User: What is the target?

Reply: It is cytokinin riboside 5'-monophosphate phosphoribohydrolase from Prevotellaceae, possibly just one domain of it.

User: The target sequence is MMKYEKIGVFLSANSPVDDICHQAVREVGEWIGRTRRTLIYGGAKKGLMEELAQATKQSGGRIFGVVPEIVVNRNLVSETLDVTIRTVDLADRKSIIIEKSDILLALPGGVGTLDEVFTALSMASIGYPSKPVVLYNPHGFWNSLLDLLADLHHKGMLRDRPQELLSVVANLEELQQLLDGE
The starting minibinder is MRRYIADIHLPDGSEYTMKYEEEDGKETLIYAAKSTEEPPSFSDGYEENDLTDEQLEKLNKYL

The predicted pose of the binder on its target:
Amino acid sequence: MMKYEKIGVFLSANSPVDDICHQAVREVGEWIGRTRRTLIYGGAKKGLMEELAQATKQSGGRIFGVVPEIVVNRNLVSETLDVTIRTVDLADRKSIIIEKSDILLALPGGVGTLDEVFTALSMASIGYPSKPVVLYNPHGFWNSLLDLLADLHHKGMLRDRPQELLSVVANLEELQQLLDGE
Amino acid sequence: MRRYIADIHLPDGSEYTMKYEEEDGKETLIYAAKSTEEPPSFSDGYEENDLTDEQLEKLNKYL
Repeated sequence: MMKYEKIGVFLSANSPVDDICHQAVREVGEWIGRTRRTLIYGGAKKGLMEELAQATKQSGGRIFGVVPEIVVNRNLVSETLDVTIRTVDLADRKSIIIEKSDILLALPGGVGTLDEVFTALSMASIGYPSKPVVLYNPHGFWNSLLDLLADLHHKGMLRDRPQELLSVVANLEELQQLLDGE
Repeated sequence: MRRYIADIHLPDGSEYTMKYEEEDGKETLIYAAKSTEEPPSFSDGYEENDLTDEQLEKLNKYL
């Protein structure tokens, strides 16, 4: 039995021009698949989300997509899904991803990804059940976020230091080492 | 309390739809059947379980 079998992934649905984000998404998807893990994510047939799902499926992983009704109604559900979990809205979507995952991995993304990360951190801070959060930080993508958290801690707005709230890895080797150290 | 609907595609090609109510991390199965063209809605709906215990056990192990 694998301790971190269900990998919840928060990431962008955009398709950025920069190849670094695409490479990170493909390598994580391939890692989930080849290690026979399960991807749990937003389930949309769009941008980096679809790229993650395709890499995971092609590498042999199971895929659970958590999709709000609006995505279903717009026919934007990924066709890679082994399990499609339909939710009423975005709030339920992120809560269900958090609840059903063993660990949460934030890949490059924007406001929606930050919302999901902060929801998981906020839930833990007030005693609700939550999950470990890992920032996948290729080439420093999340460095501005880390600087912000350090600044908020310095200003007395966070009880814990950033490294106590979440883990940061730069690549798959570091990610695997983090999971093995459990 | 929230509700969600899972559409499950098993490796053998069979498809199932399950509807859950969740509260404080505790799930209650309120609908379970082979998938149809008219899936259940989120709203207050008819509770139904058309699956055998063996089918439910297989699905629970897959999930």
Where does it sit?

Reply: Its first strand pairs with the target strand running from Val83 to Thr87, beside a target helix bearing Ile96, Glu99 and Lys100. All structures and outcomes here are computed, not measured in an assay.

User: Binder Glu22, in strand two, lies against target Glu99. In a binder loop, Pro40 has no steady contact, and Phe42 rests on target Glu69, Arg86, Thr87 and Val88. Will E22L, P40W and F42I strengthen engagement?

Reply: No, predicted binding is weaker than the start's. Leu22 and Trp40 only graze the target, and Ile42 loses Arg86. Removing a charge repulsion is apparently not enough here.

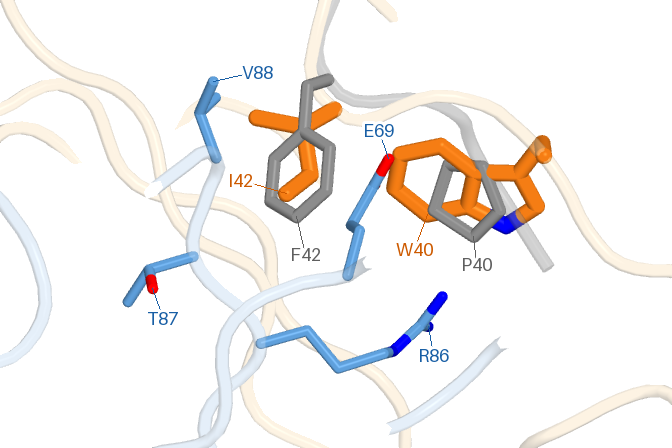
F42I and P40W near target Glu69, Arg86, Thr87 and Val88, with old side chains gray, new ones orange and target residues blue. Only one of the repeated predictions is pictured each time, with dashes for its possible hydrogen bonds; some don't hold up in repeat predictions, and the text doesn't count them.

User: Binder Tyr4, in strand one, packs on target Ile85, Ile96 and Lys100. Glu27, in strand three, salt-bridges that lysine. Would Y4H, E22D and E27K beat the running best?

Reply: Probably not; the mutant is predicted to fall far short. His4 shifts toward target Thr87 and Asp92, Asp22 loses contact, and the Lys100 bridge disappears. The binder's tail also loses contacts, suggesting a disturbed fit overall.

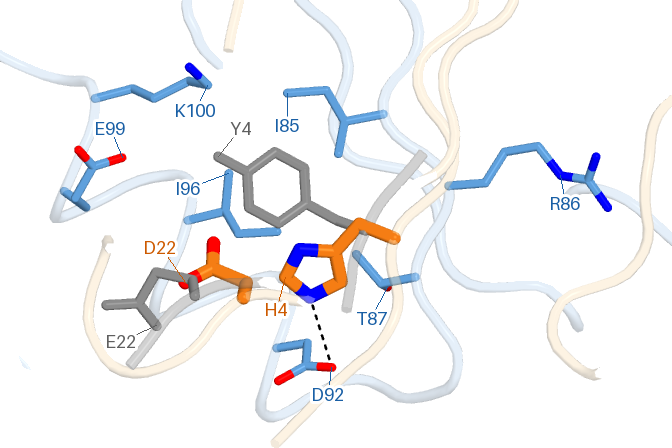
Y4H and E22D with target Ile85, Asp92, Ile96, Glu99 and Lys100.

User: In binder strand one, Ile5 packs on target Arg86 and Asp7 salt-bridges it. Which way does binding move with I5V, D7R and E27Q?

Reply: Downward, in the prediction. Backbone pairing survives, but that packing and the bridges to target Arg86 and Lys100 vanish. Arginine probably makes a poor neighbor for another arginine.

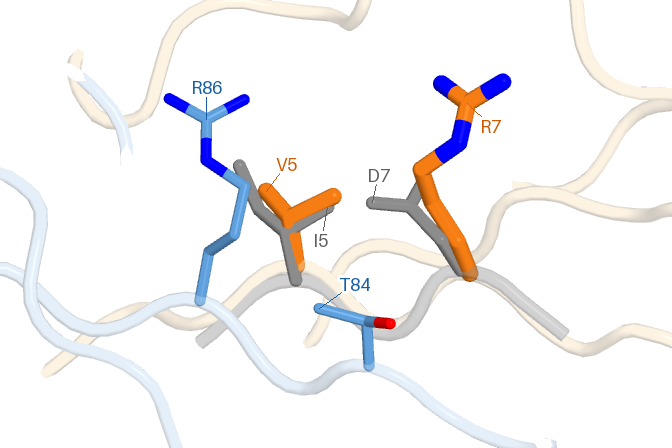
D7R and I5V with target Thr84 and Arg86.

User: Binder Ala6 grazes the target strand, and Ile30, in strand three, has no steady contact. Would binding suffer with A6I and I30V?

Reply: No, it is predicted to improve, making this the running best. Ile6 packs on target Ile85, plausibly filling hydrophobic space that alanine leaves open. Binder Tyr4 loses Lys100, while Glu22's repulsion disappears. Val30 stays off the target but could contribute through the fold.

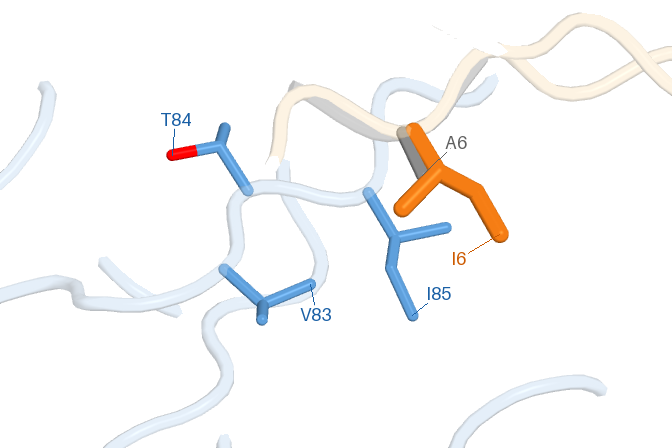
A6I with target Val83, Thr84 and Ile85.

User: Binder Asp7 bridges target Arg86, and Phe42 covers the patch around Val88. Sort D7E with F42N: stronger, weaker or unchanged?

Reply: A much weaker predicted binder. Glu7 keeps the bridge, but Asn42 loses all steady contact, so a small polar side chain seems ill suited to that patch.

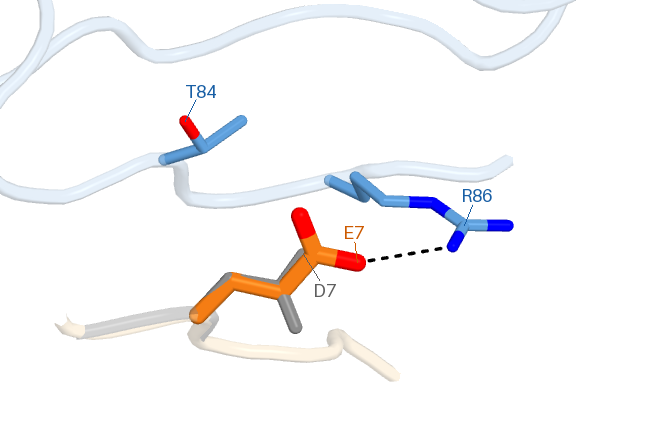
D7E with target Thr84 and Arg86.

User: Binder Arg2, in strand one, touches target Asp92, Ser95 and Ile96 and bridges Glu99. Terminal Leu63 packs on target Phe64 and Val83. Will R2N, F42H and L63M strengthen engagement?

Reply: No, modelled binding weakens. His42 adds hydrogen bonds and binder Arg3 takes over the bridge, but Asn2 leaves the helix and Met63 loses its packing. Those losses may outweigh the gains.

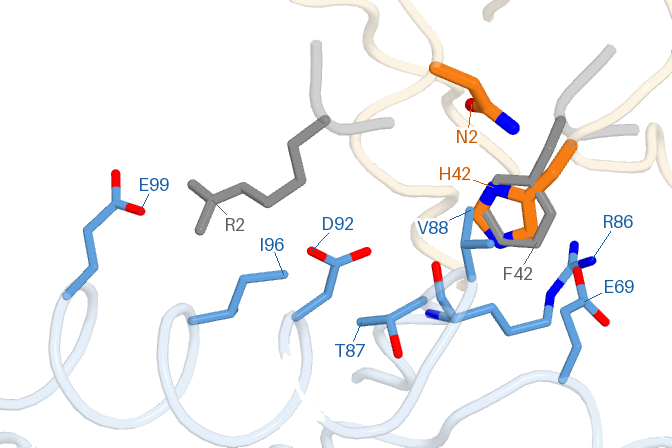
F42H and R2N with target Glu69, Arg86, Val88, Asp92 and Glu99.

User: Binder Arg3 skims the target near Val88, Ile6 packs on Ile85, and Asp7 pairs with Thr84. Would R3E, I6P and D7E beat the running best?

Reply: Probably not; predicted binding is far weaker. Glu3 loses contact, Pro6 only brushes Ile85, and Glu7's backbone pairs with target Arg86 instead. Proline lacks a backbone NH and likely distorts the strand.

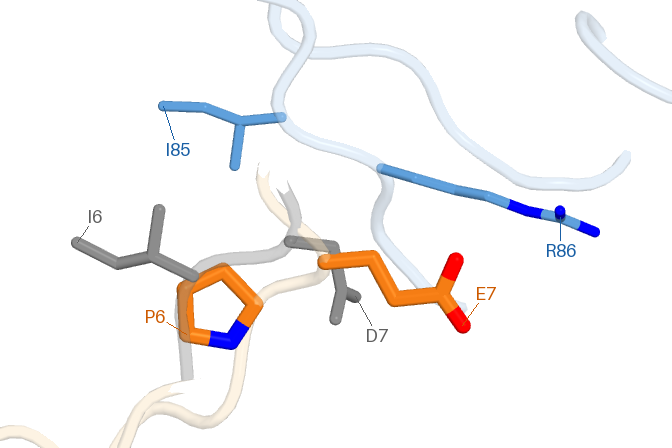
D7E and I6P with target Ile85 and Arg86, the old binder laid onto the new pose.

User: Binder Arg2 grips the target helix, and Tyr62, in the binder's helix, packs on target Arg62 and Val83. Which direction for R2A with Y62E?

Reply: Downward, as modelled. Glu62 gains a salt bridge to target Arg62 but loses the packing, Ala2 leaves the helix, and binder Leu63 loses Phe64. Charge pairing may not replace that buried surface.

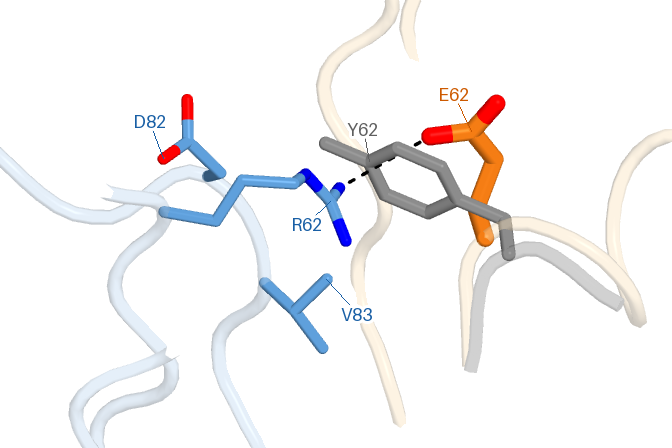
Y62E with target Arg62, Asp82 and Val83.

User: Binder Ile5 and Asp7 both hold target Arg86. Would binding suffer with I5M and D7E?

Reply: Yes, it is expected to. The same contacts persist, so they don't explain the drop. Longer, more flexible side chains may cost more to hold in place.

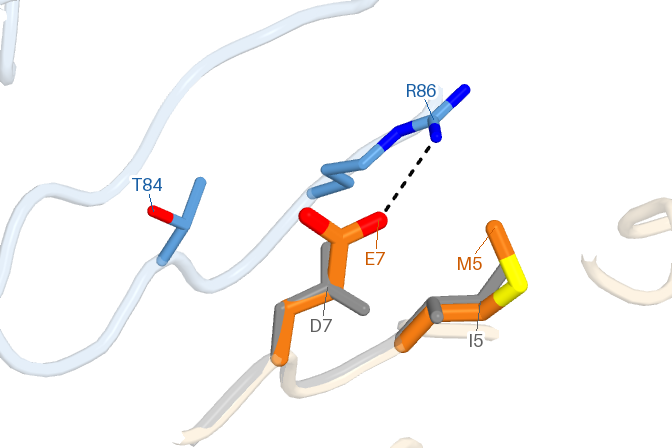
D7E and I5M with target Thr84 and Arg86.

User: Binder Tyr4, Ile5 and Ile6 pack on target Ile85, Arg86 and Ile96. Which bin for Y4F, I5Q and I6N?

Reply: Weaker, by prediction. Phe4 and Gln5 keep their packing, but Asn6 trades Ile85 for Val83, and binder Leu63 loses Phe64. Burying a polar amide in hydrophobic surroundings is a plausible cost.

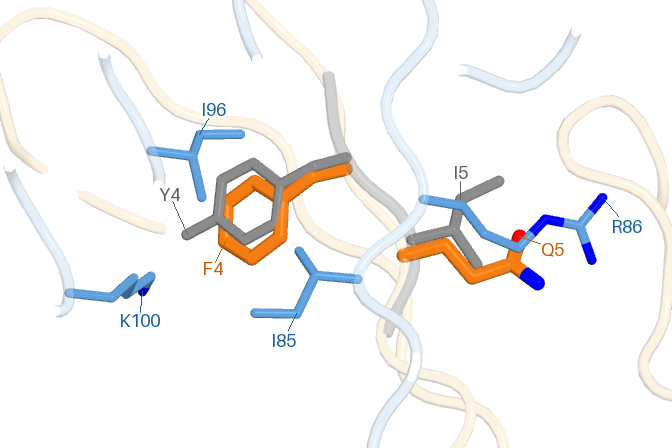
Y4F and I5Q with target Ile85, Arg86, Ile96 and Lys100.

User: Binder Ile5 rests on target Arg86, and Tyr62 on target Arg62 and Val83. Will I5V and Y62F strengthen engagement?

Reply: No, computed binding is weaker. Both keep their contacts, and Phe62 adds target Asp82, so the contacts offer no clear reason.

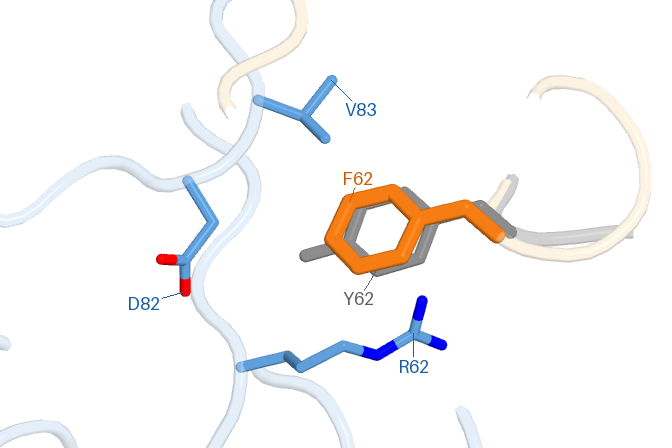
Y62F with target Arg62, Asp82 and Val83.

User: Binder Tyr4 covers target Ile85 and Ile96, while Leu63 packs on Phe64 and Val83 and hydrogen-bonds to target Lys6. Would Y4K and L63F beat the running best?

Reply: Probably not; it is predicted to fall short. Packing persists, but Phe63's backbone bond switches to target Lys100. Binder Lys4 may also cover the isoleucines less well than a ring.

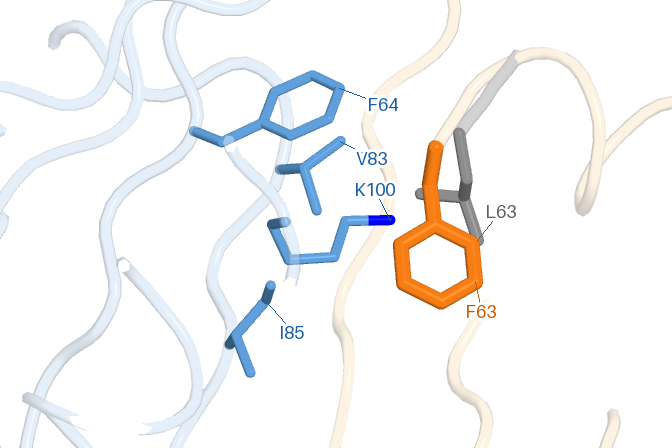
L63F with target Phe64, Val83, Ile85 and Lys100.

User: Binder Arg2 bridges target Glu99, while Arg3 and the loop's Pro39 graze Arg86. Which direction for R2V, R3P and P39A?

Reply: No directional change is predicted, so the running best stays. The bridge goes, but Pro3 packs on target Val88 and binder Met1 on Ser95 and Ile96, perhaps compensating. Ala39 still just grazes Arg86.

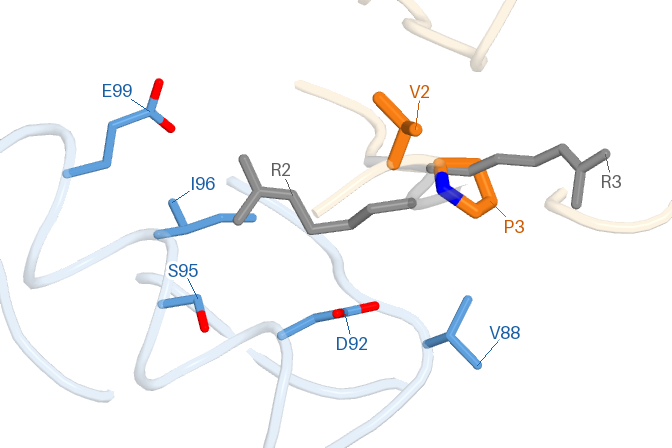
R2V and R3P with target Val88, Asp92, Ser95, Ile96 and Glu99.

User: Binder Arg3 makes only glancing contacts, while Tyr62 and Leu63 share target Val83. Would binding suffer with R3Y, Y62F and L63M?

Reply: Yes, severely, according to the prediction. Tyr3 remains peripheral, Phe62 adds target Asp82, and Met63 loses Val83. Poorer tail packing may contribute, though these small shifts hardly explain such a fall.

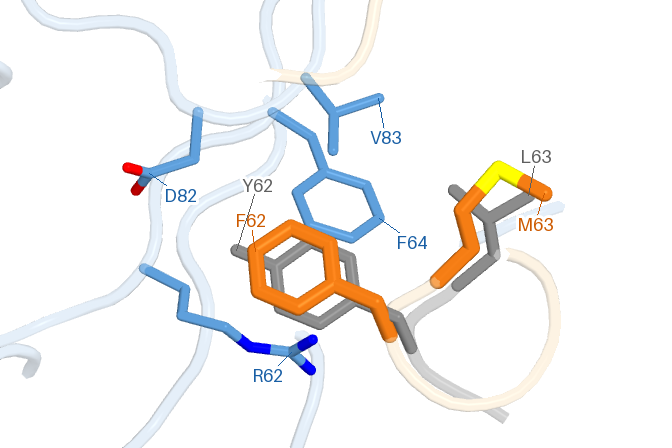
Y62F and L63M with target Arg62, Phe64, Asp82 and Val83.

User: Binder Asp7 bridges target Arg86, which Pro39 grazes, and Ile8 brushes Asp82 and Val83. Which bin for D7Y, I8K and P39Q?

Reply: A far weaker predicted binder. Tyr7 packs on and hydrogen-bonds to Arg86 but cannot pair with its charge, a likely cost. Lys8 and Gln39 still make only light contact.

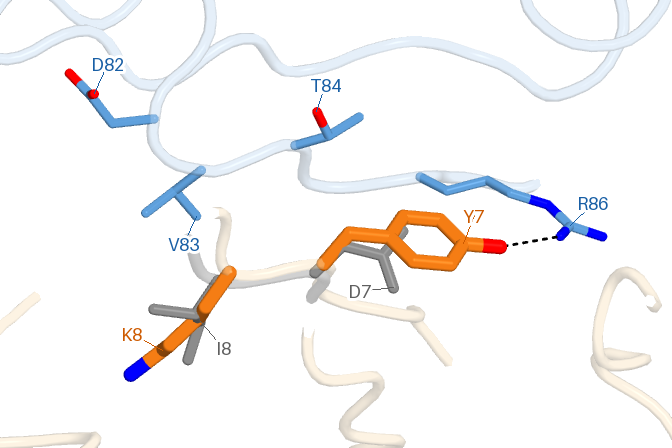
D7Y and I8K with target Asp82, Val83, Thr84 and Arg86.

User: Binder Glu23 and Lys26, in strands two and three, have no steady contact, and Phe42 covers the Val88 patch. Will E23V, K26V and F42L strengthen engagement?

Reply: Yes, predicted binding is stronger, and this becomes the running best. Leu42 packs on target Glu69, Thr87 and Val88, just as Ile42 does in a weaker mutant, so contacts alone don't explain it. The valines stay off the target but might stabilize the binder's sheet.

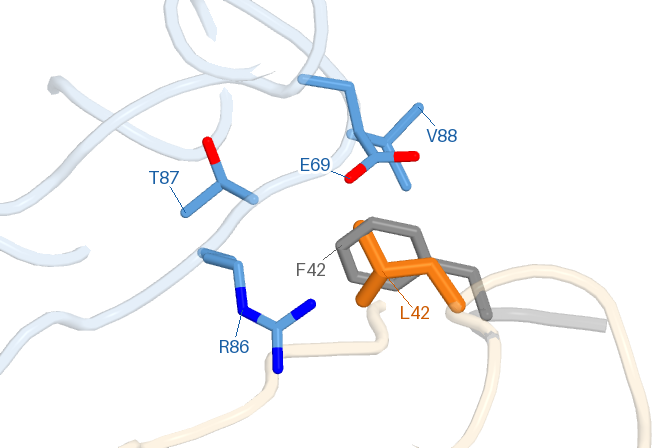
F42L with target Glu69, Arg86, Thr87 and Val88.

User: Binder Arg3 skims the target, and Glu37, in a loop, has no steady contact. Would R3K and E37D beat the running best?

Reply: Probably not; they are predicted to be even, so neither mutation is kept. Both preserve charge and their slight or absent contacts, which likely explains the tie.

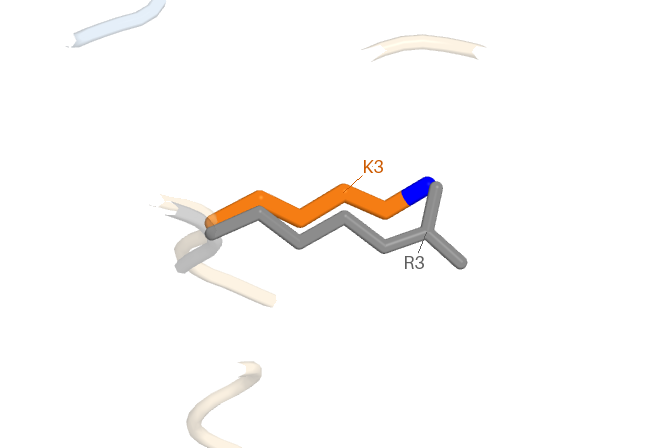
R3K, with no target residue close enough to draw.

User: Which design is best overall?

Reply: The one carrying A6I, E23V, K26V, I30V and F42L, with a confidently modelled interface and far better predicted binding than the start.
Its sequence is MRRYIIDIHLPDGSEYTMKYEEVDGVETLVYAAKSTEEPPSLSDGYEENDLTDEQLEKLNKYL

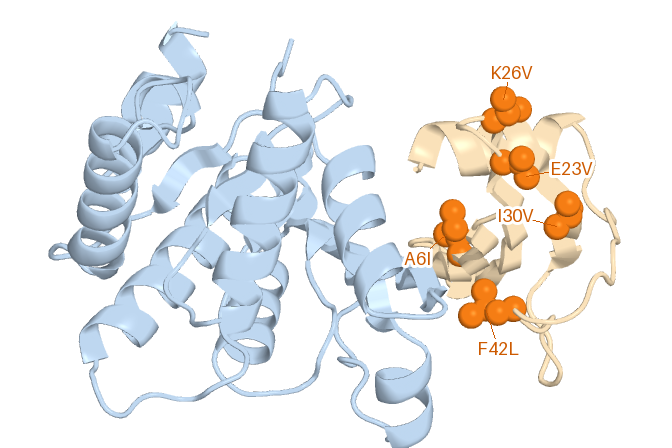
The final complex, with the target pale blue, the binder pale orange and changed side chains as orange spheres.

User: What does this target want from a binder?

Reply: The predictions favor backbone pairing from binder positions 5, 7 and 9 to target Arg86, Thr84 and Asp82. Along that binder strand, they favor Tyr4 over the target's isoleucines, Ile6 against Ile85, and Ile5 and acidic Asp7 at Arg86. A hydrophobic residue at binder position 42 suits the Val88 patch, while binder Tyr62 and Leu63 cover target Arg62, Phe64 and Val83. Binder Arg2 engages the target helix but seems replaceable when other packing compensates.

They disfavor proline or asparagine at binder position 6, losing the acid at 7, polar residues at 42, and even conservative swaps at 5, 62 and 63. Every mutant combines mutations, so each single-position preference remains an inference.